Designing a minibinder for L-fuculose-phosphate aldolase

Target, L-fuculose-phosphate aldolase from the Terrabacteria group: MEYLLSKDDVLKLSYISQKIVDKQLVVGPGGNISIRTNNIMWISPSGFALDQIQEDQWVPVQIHNGQSLHPTLRPSSEIAMHLEIYRNRKDINAIVHTHPPITIGIISTEHNEIPAMFPDFVALVGKVPFIEYVVPCSTELANSVINILQDPAYNALYLKNHGLITLGTNIMQAYYRTEIIENAAKVFWVSKTVGTPRALLEHEIQEILNLEAEKYRQKLLERG

Starting binder, 63 residues: SDDLSDFELLNLKVELQMEADRKAANGDDDPSGEFGGFTAAELARMREAVHRELQERARRRQQ

Backbone model:
């Protein structure tokens, strides 16, 4: 069944949930992740550390009406923003929300972004917009998030004084975007400590983007 | 159903709900799918039975 949670899905969710905790991208029961299988979202339960979620504890929610189908566990308290993203982004099947400390530290200043200083940030993440602080676990937050993330050009969003949202066509992609963004925060922080950060120039960004587009086109031709 | 794990019962509950939604969208007489031979009323009873079983298992674990 294309909307059911497979054992393979659970293995991927468990692997990523463990990596998030191991990489210190959340503290305690912080953070929440979800995947979509058609009209069903499977989201982390409220009150659990991400590395302690058992296979029967992922919470199935019908996306169109927000109805939880889990008999005993509550979905994450930040469910509203996951639902709004899936309702407005049909290209997205995974959402990762974390509290990466270096990213938060940088974007909770006059810095509204982290500069693109290395190729993987350009190729896998792209431009990352921001929003000002909004109280967590609220419909106001969900509305502010979707006002920006409804644009399919964006695959991540900085939440000033709060955290990071990343999107993906699968859970691995959403997680890798999180990892790359926190790594870019570290790179930027180090560069400011030892010198003047050098962002990639526009033509350098275009060269990277052109290479990825050619690789994609060649793969399509090889399939034919 | 006594042999199904909590994980399998949860997936069954989801499956029964999606079948009920499909019947509501397409009418009660659509026989397609694994549970297509069941009426909306039969699907509702099955969903309630699975829901009660999962709640009872949760209650037993708390004792």
């Amino acid at each position: 069944m294309e909307y059911l949670l497979s054992k393979d899905d659970v293995l991927k969710l468990s692997y990523i949930s463990q990596k998030i905790v191991d990489k210190q991208l959340v503290v305690g029961p912080g953070g929440n992740i979800s995947i979509r299988t058609n009209n069903i979202m499977w989201i982390s339960p409220s009150g659990f550390a991400l590395d302690q979620i058992q296979e029967d504890q992922w919470v199935p929610v019908q996306i169109h009406n927000g109805q939880s189908l889990h008999p005993t566990l509550r979905p994450s308290s930040e469910i509203a923003m996951h639902l709004e993203i899936y309702r407005n982004r049909k290209d997205i099947n995974a959402i990762v929300h974390t509290h990466p400390p270096i990213t938060i530290g940088i974007i909770s200043t006059e810095h509204n972004e982290i500069p693109a200083m290395f190729p993987d940030f350009v190729a896998l993440v792209g431009k990352v917009p921001f929003i000002e602080y909004v109280v967590p676990c609220s419909t106001e937050l969900a509305n502010s998030v979707i006002n920006i993330l409804q644009d399919p050009a964006y695959n991540a969003l900085y939440l000033k004084n709060h955290g990071l949202i990343t999107l993906g066509t699968n859970i691995m992609q959403a997680y890798y975007r999180t990892e790359i963004i926190e790594n870019a925060a570290k790179v930027f922080w180090v560069s400011k400590t030892v010198g003047t950060p050098r962002a990639l120039l526009e033509h350098e960004i275009q060269e990277i983007l052109n290479l990825e587009a050619e690789k994609y086109r060649q793969k399509l031709l090889e399939r034919g | 159903s006594d042999d199904l794990s909590d994980f399998e019962l949860l997936n069954l509950k989801v499956e029964l709900q999606m079948e009920a939604d499909r019947k509501a969208a397409n009418g009660d007489d659509d026989p397609s799918g694994e549970f297509g031979g069941f009426t909306a009323a039969e699907l509702a009873r099955m969903r309630e039975a699975v829901h009660r079983e999962l709640q009872e298992r949760a209650r037993r674990r708390q004792q």

The site combines the target's N-terminal stretch (M1 to V10), a largely hydrophobic strand patch (I40, W42, P60), and loops carrying acidic E55 and D56 and the run from L69 to T72. The binder lays its first helix across this surface, while its second helix reaches target P71. Every structure and effect here is a computed prediction, and no binding has been measured.

Each mutant is built on the current lead, the best design so far. Changes are always in the binder.

Mutant 1. Problem: The changes are L to Y at position 10, P to E at 31, S to D at 32 and H to M at 51. L10 rests on target W42, P60 and H70, and H51 on target P71; the two loop residues make no lasting contact. What is the expected effect on binding? Solution: It is expected to fall sharply, with no reliable pose. Tyrosine may be too large for the leucine's place, though any of the changes could contribute.

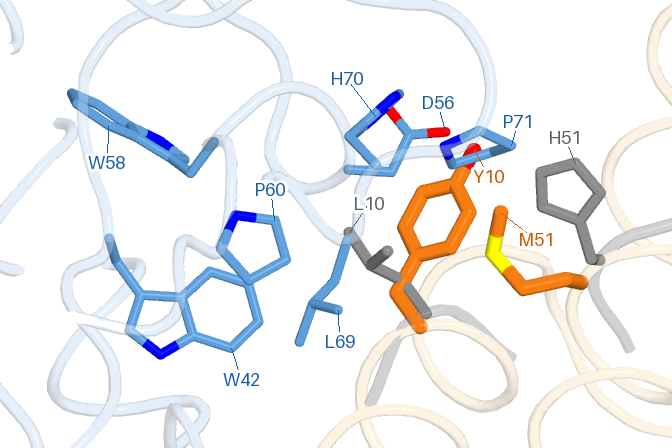
L to Y at 10 and H to M at 51, with old side chains gray, new ones orange, and target residues including W42, P60, H70 and P71 blue. Each close-up shows one of several predicted models, with close polar atoms joined by dashes; the text counts only contacts that most of the models share.

Mutant 2. Problem: The changes are N to V at position 11, E to M at 15, Q to Y at 17 and A to G at 58. N11 touches target L4 and hydrogen-bonds to the L5 backbone; the others meet target M1, L69 and, faintly, T72, respectively. Does predicted binding weaken or strengthen? Solution: It weakens. V11 moves to target Y3 and K7, M15 meets target E2 and Y3, and Y17 adds target Q62. Binder V14 loses target L4. Valine's side chain cannot hydrogen-bond, which may loosen the hold on the target's N-terminal stretch.

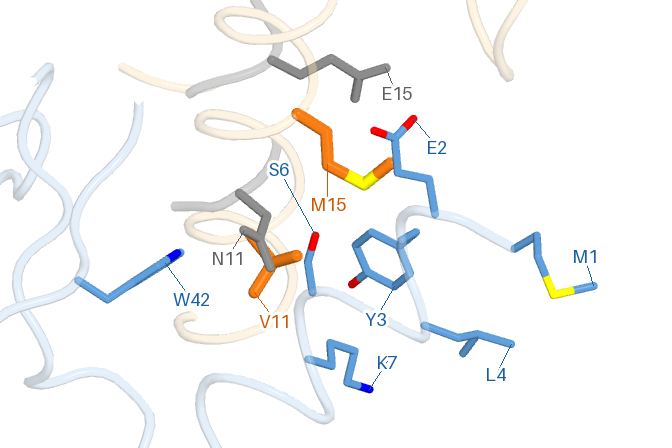
N to V at 11 and E to M at 15, near target M1, Y3, L4 and K7.

Mutant 3. Problem: The changes are D to N at position 6, L to F at 10, N to W at 11 and V to F at 14. D6 lies against target D56, L10 and V14 share target W42 and P60, and N11 holds target L4 and L5. What consequence is predicted? Solution: Modelled binding becomes much weaker, without a dependable pose. Three added aromatic side chains probably crowd the helix face.

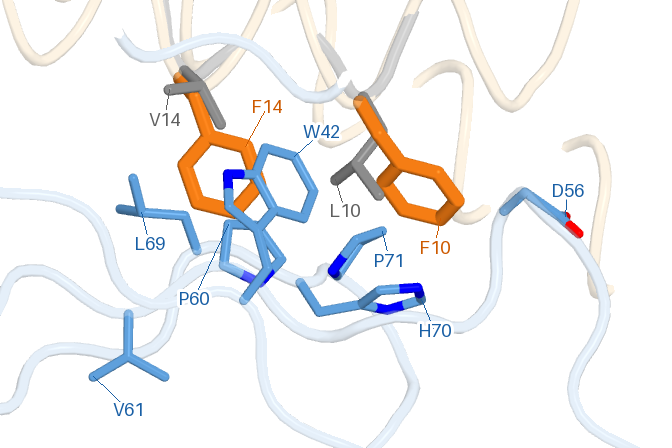
V to F at 14 and L to F at 10, laid onto the current lead's pose near target W42, P60 and H70.

Mutant 4. Problem: The change is V to A at position 14, where valine nestles among target L4, I40, W42 and P60. What effect should we expect? Solution: It is expected to diminish binding. Of those partners, alanine reaches only W42, so it likely leaves the hydrophobic patch underfilled. The starting design remains the current lead.

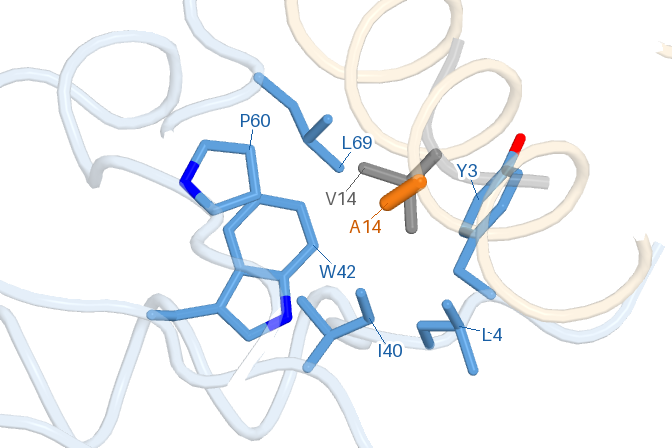
V to A at 14, among target L4, I40, W42 and P60.

Mutant 5. Problem: The changes are E to Q at position 15 and H to T at 51, whose old side chains lie on target M1 and P71, respectively. Is modelled binding weaker or stronger? Solution: Stronger, and this becomes the current lead. Q15 only grazes target M1, Y3 and L4, and T51 just brushes target P71. These contacts do not explain the gain, and neither change is tested alone.

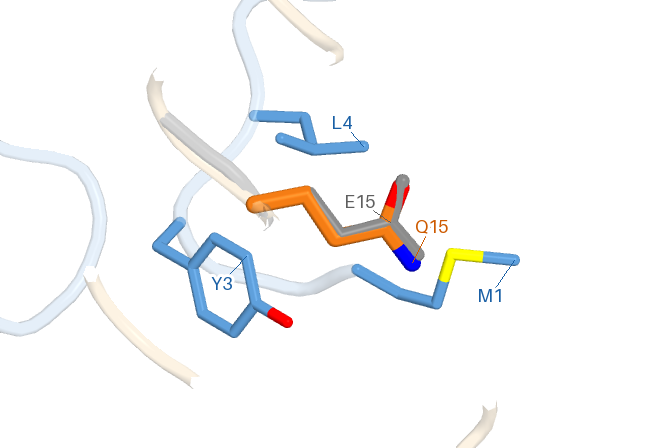
E to Q at 15, beside target M1, Y3 and L4.

Mutant 6. Problem: The change is D to T at position 6, where aspartate sits against target D56. What follows for binding? Solution: Predicted binding becomes stronger, and T6 is carried forward. Threonine keeps the contact without a negative charge, probably relieving repulsion. Binder K13 also trades its hydrogen bond to the target L69 backbone for packing against L69 and P71.

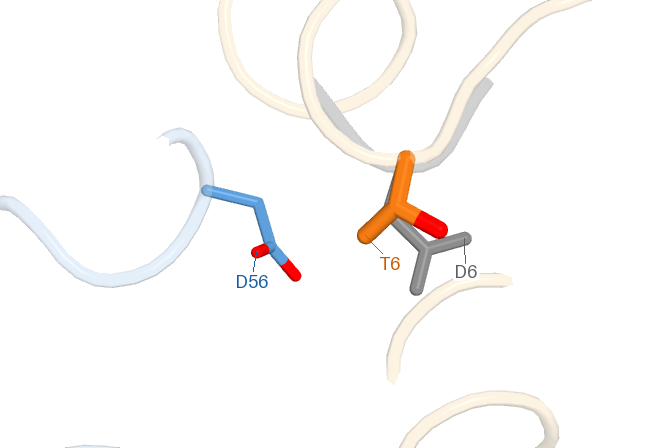
D to T at 6, beside target D56.

Mutant 7. Problem: The change is M to E at position 18, where methionine lies across target Y3 and I40. In short, what is the expected effect? Solution: Essentially none is expected, so the current lead stays. Glutamate keeps both contacts and hydrogen-bonds to target N39 and Q62, while binder K13 loses target P71. The cost of taking a charged group out of water may offset the new bonds.

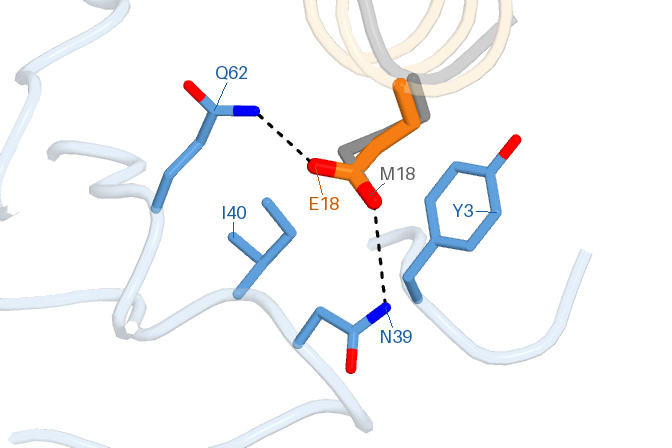
M to E at 18, with target Y3, N39, I40 and Q62.

Mutant 8. Problem: The change is Q to R at position 55, which leans on target T72. Does this weaken or strengthen predicted binding? Solution: Neither; it holds about steady, and Q55 stays. Arginine makes the same contact, and its charge finds no evident partner.

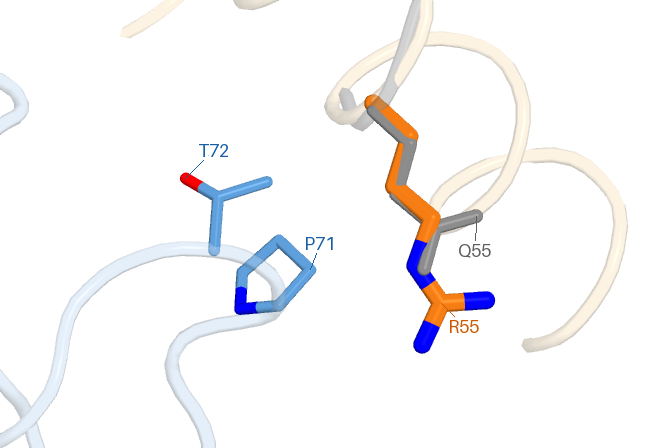
Q to R at 55, near target P71 and T72.

Mutant 9. Problem: The change is F to L at position 7, whose ring contacts target L5, K7, V10 and E55. What is the consequence? Solution: Predicted binding is about unchanged, and F7 stays. Leucine keeps only target L5 and E55, suggesting that a smaller hydrophobic side chain is enough here.

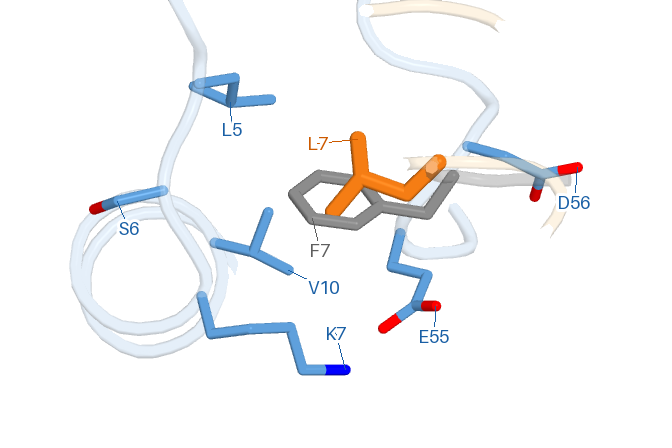
F to L at 7, with target L5, K7, V10 and E55.

Mutant 10. Problem: The changes are F to Y at position 7, L to W at 10, R to L at 22 and Q to K at 55. F7 covers target L5, K7, V10 and E55, L10 covers target W42, P60 and H70, and Q55 meets target T72; R22 has no regular partner. What is expected? Solution: A large drop in predicted binding, with no trustworthy pose. Crowding at position 10 is plausible, as this is the third aromatic there to accompany a lost pose, though always alongside other changes.

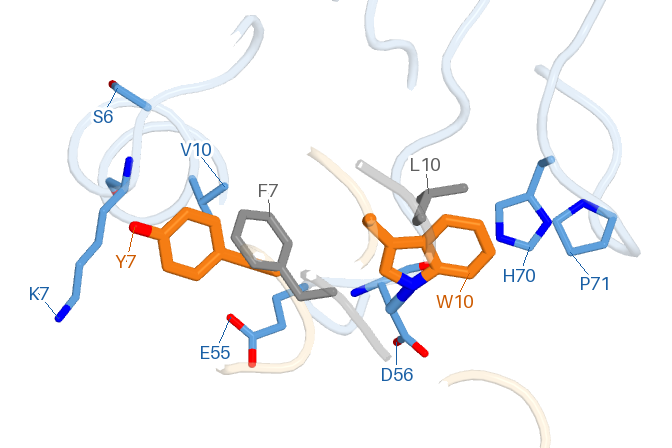
F to Y at 7 and L to W at 10, near target K7, V10, E55 and H70.

Mutant 11. Problem: The changes are T to D at position 6, F to W at 7, N to W at 11 and V to W at 14. T6 meets target D56, F7 and N11 hold the target's N-terminal stretch, and V14 sits on its strand patch. Does predicted binding weaken or strengthen? Solution: It weakens greatly, and no convincing pose emerges. Aspartate restores the charge disfavored in mutant 6, and three tryptophans probably overfill the interface.

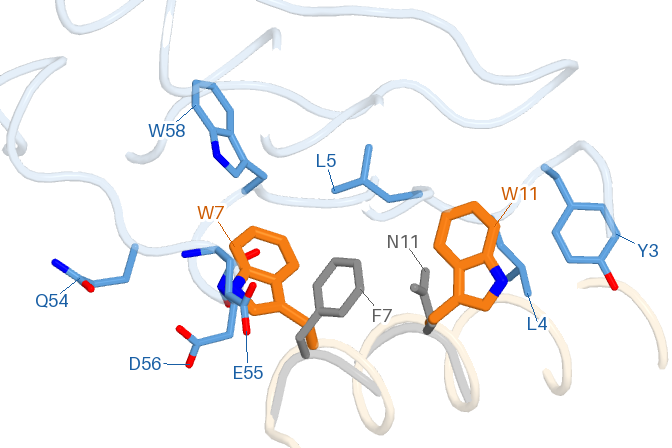
F to W at 7 and N to W at 11, laid onto the current lead's pose near target L4, L5 and E55.

Mutant 12. Problem: The changes are K to I at position 13, M to E at 18, E to D at 19 and A to I at 44. K13 touches target L69 and P71, M18 touches target Y3 and I40, E19 skims target Y3, and A44 has no lasting contact. What consequence do they have? Solution: Predicted binding becomes stronger, and all four enter the current lead. I13 rests on target P71, E18 bonds to target N39 and Q62, and D19 bonds to target Y3; I44 stays clear. Binder Q55 leaves target T72 and hydrogen-bonds to the P71 backbone. Since E18 alone makes little difference, the gain probably needs at least one of the other changes.

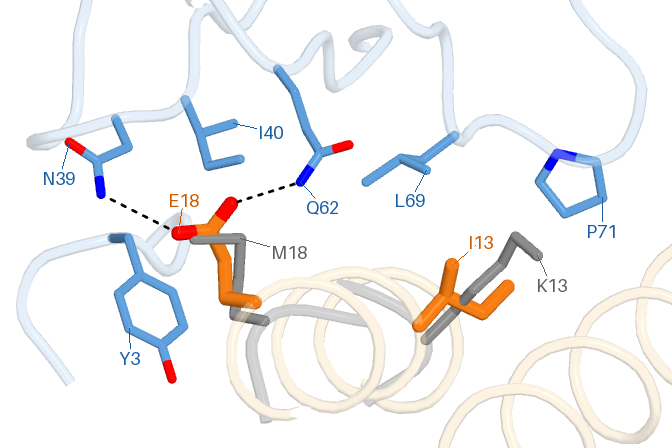
M to E at 18 and K to I at 13, with target Y3, N39, Q62 and P71.

Mutant 13. Problem: The change is R to V at position 22, which only brushes target Y3. What effect is expected? Solution: Binding is expected to stay about level, and R22 is kept. Valine makes no lasting contact, so this position appears peripheral.

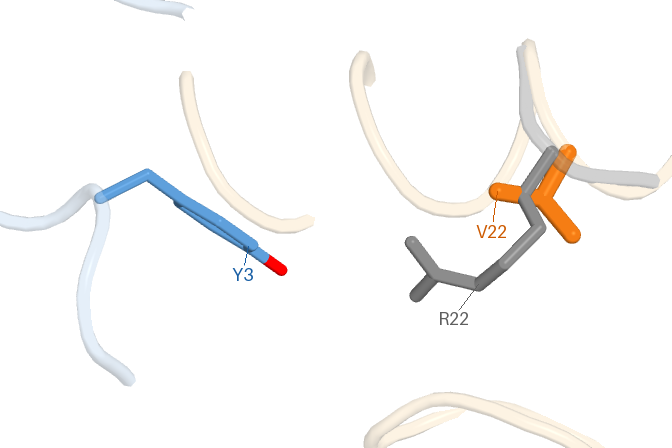
R to V at 22, near target Y3.

Mutant 14. Problem: The changes are N to S at position 11 and D to W at 19. N11 hydrogen-bonds to the target L5 backbone, and D19 to target Y3. Is modelled binding weaker or stronger? Solution: Weaker. S11 still touches target L4 and W19 grazes target Y3, but both hydrogen bonds disappear, a likely cause. Serine is polar but may be too short to reach.

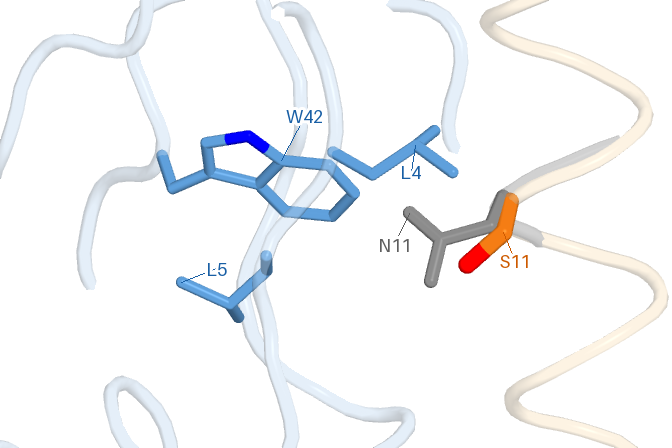
N to S at 11, near target L4, L5 and W42.

Mutant 15. Problem: The changes are F to D at position 7, Q to N at 17, D to F at 19 and D to N at 21. F7 spans target L5, K7, V10 and E55, Q17 touches target L69, and D19 and D21 bond to target Y3 and Q62, respectively. What follows? Solution: Predicted binding becomes far weaker. D7 gives up the ring's packing and puts negative charge near target E55, probably the main cost. F19 loses the bond to target Y3. N17 and N21 both bond to target Q62, but binder E18 loses that partner and target I40.

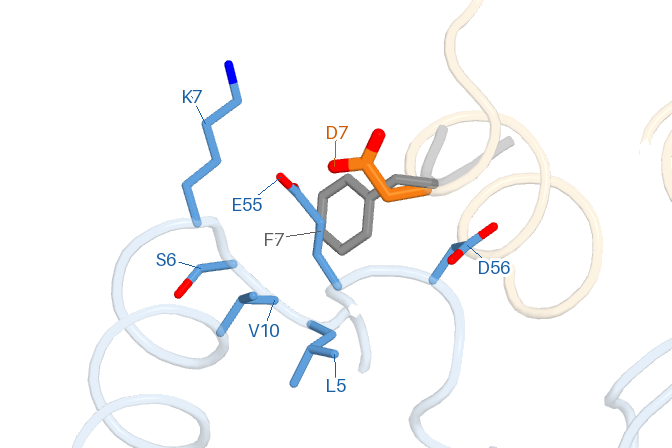
F to D at 7, with target L5, K7, V10 and E55.

Mutant 16. Problem: The changes are I to K at position 13 and E to P at 34. I13 lies on target P71, and E34, in the binder's loop, on target M1. What is the expected effect? Solution: Binding is expected to diminish. K13 leaves target P71 to bond to the L69 backbone, P34 loses target M1, and binder V14 slips off target Y3 and L4. Together with mutant 12, this suggests isoleucine suits the nonpolar proline ring, though neither mutant isolates it.

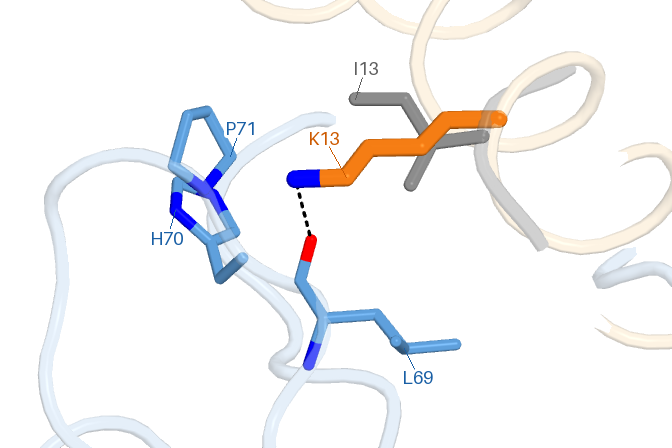
I to K at 13, beside target L69, H70 and P71.

Mutant 17. Problem: The changes are R to F at position 47 and Q to L at 55. R47 skims target L69, while Q55 touches target P71 and bonds to its backbone. Do they weaken or strengthen predicted binding? Solution: They weaken it. F47 finds no regular partner, and L55 keeps the packing but cannot make the hydrogen bond. Binder I13 and V14 also lose contacts, so either change may be unsettling the first helix.

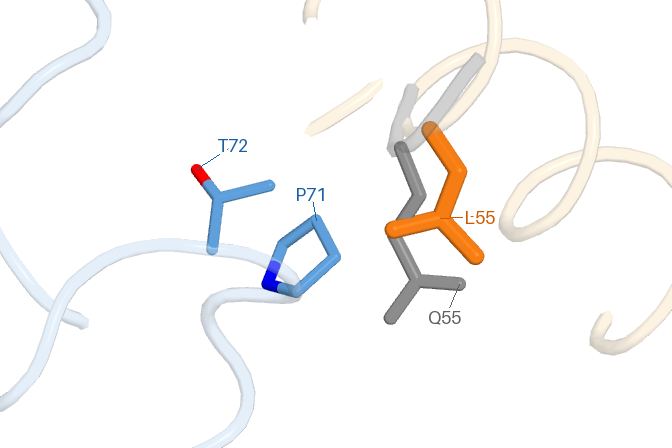
Q to L at 55, near target P71 and T72.

The best design overall is mutant 12, which also carries the changes from mutants 5 and 6. It has a confidently modelled interface and is predicted to bind far better than the start.

Final binder: SDDLSTFELLNLIVQLQEDADRKAANGDDDPSGEFGGFTAAELIRMREAVTRELQERARRRQQ

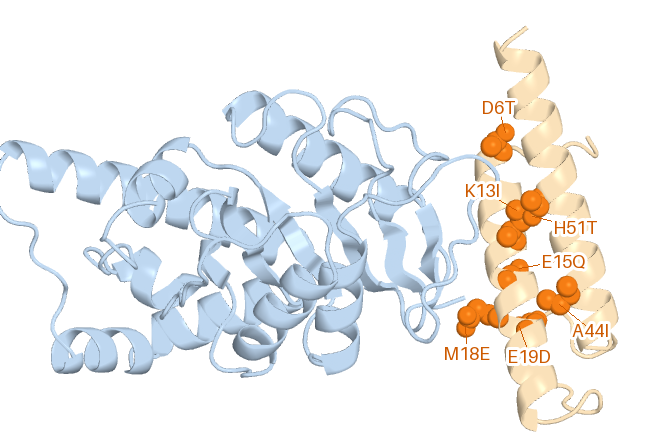
The final complex, with the target pale blue, the binder pale orange, and side chains that differ from the start as orange spheres.

What does this target want from a binder? The predictions favor a first helix with closely fitted hydrophobic side chains: phenylalanine or leucine at 7, and leucine at 10 and valine at 14 over target W42 and P60. They favor uncharged threonine at 6, beside target D56. With less certainty, because these changes come in groups, they favor isoleucine at 13 against target P71 and hydrogen bonds from N11 to the target L5 backbone, D19 to target Y3, and Q55 to the target P71 backbone. Position 18 accepts methionine or glutamate, and position 22 seems tolerant.

The predictions argue against negative charge facing target E55 and D56, and against shrinking V14. Bulky aromatics at 10, 11 or 14 also look risky, since every mutant carrying one there loses its modelled pose.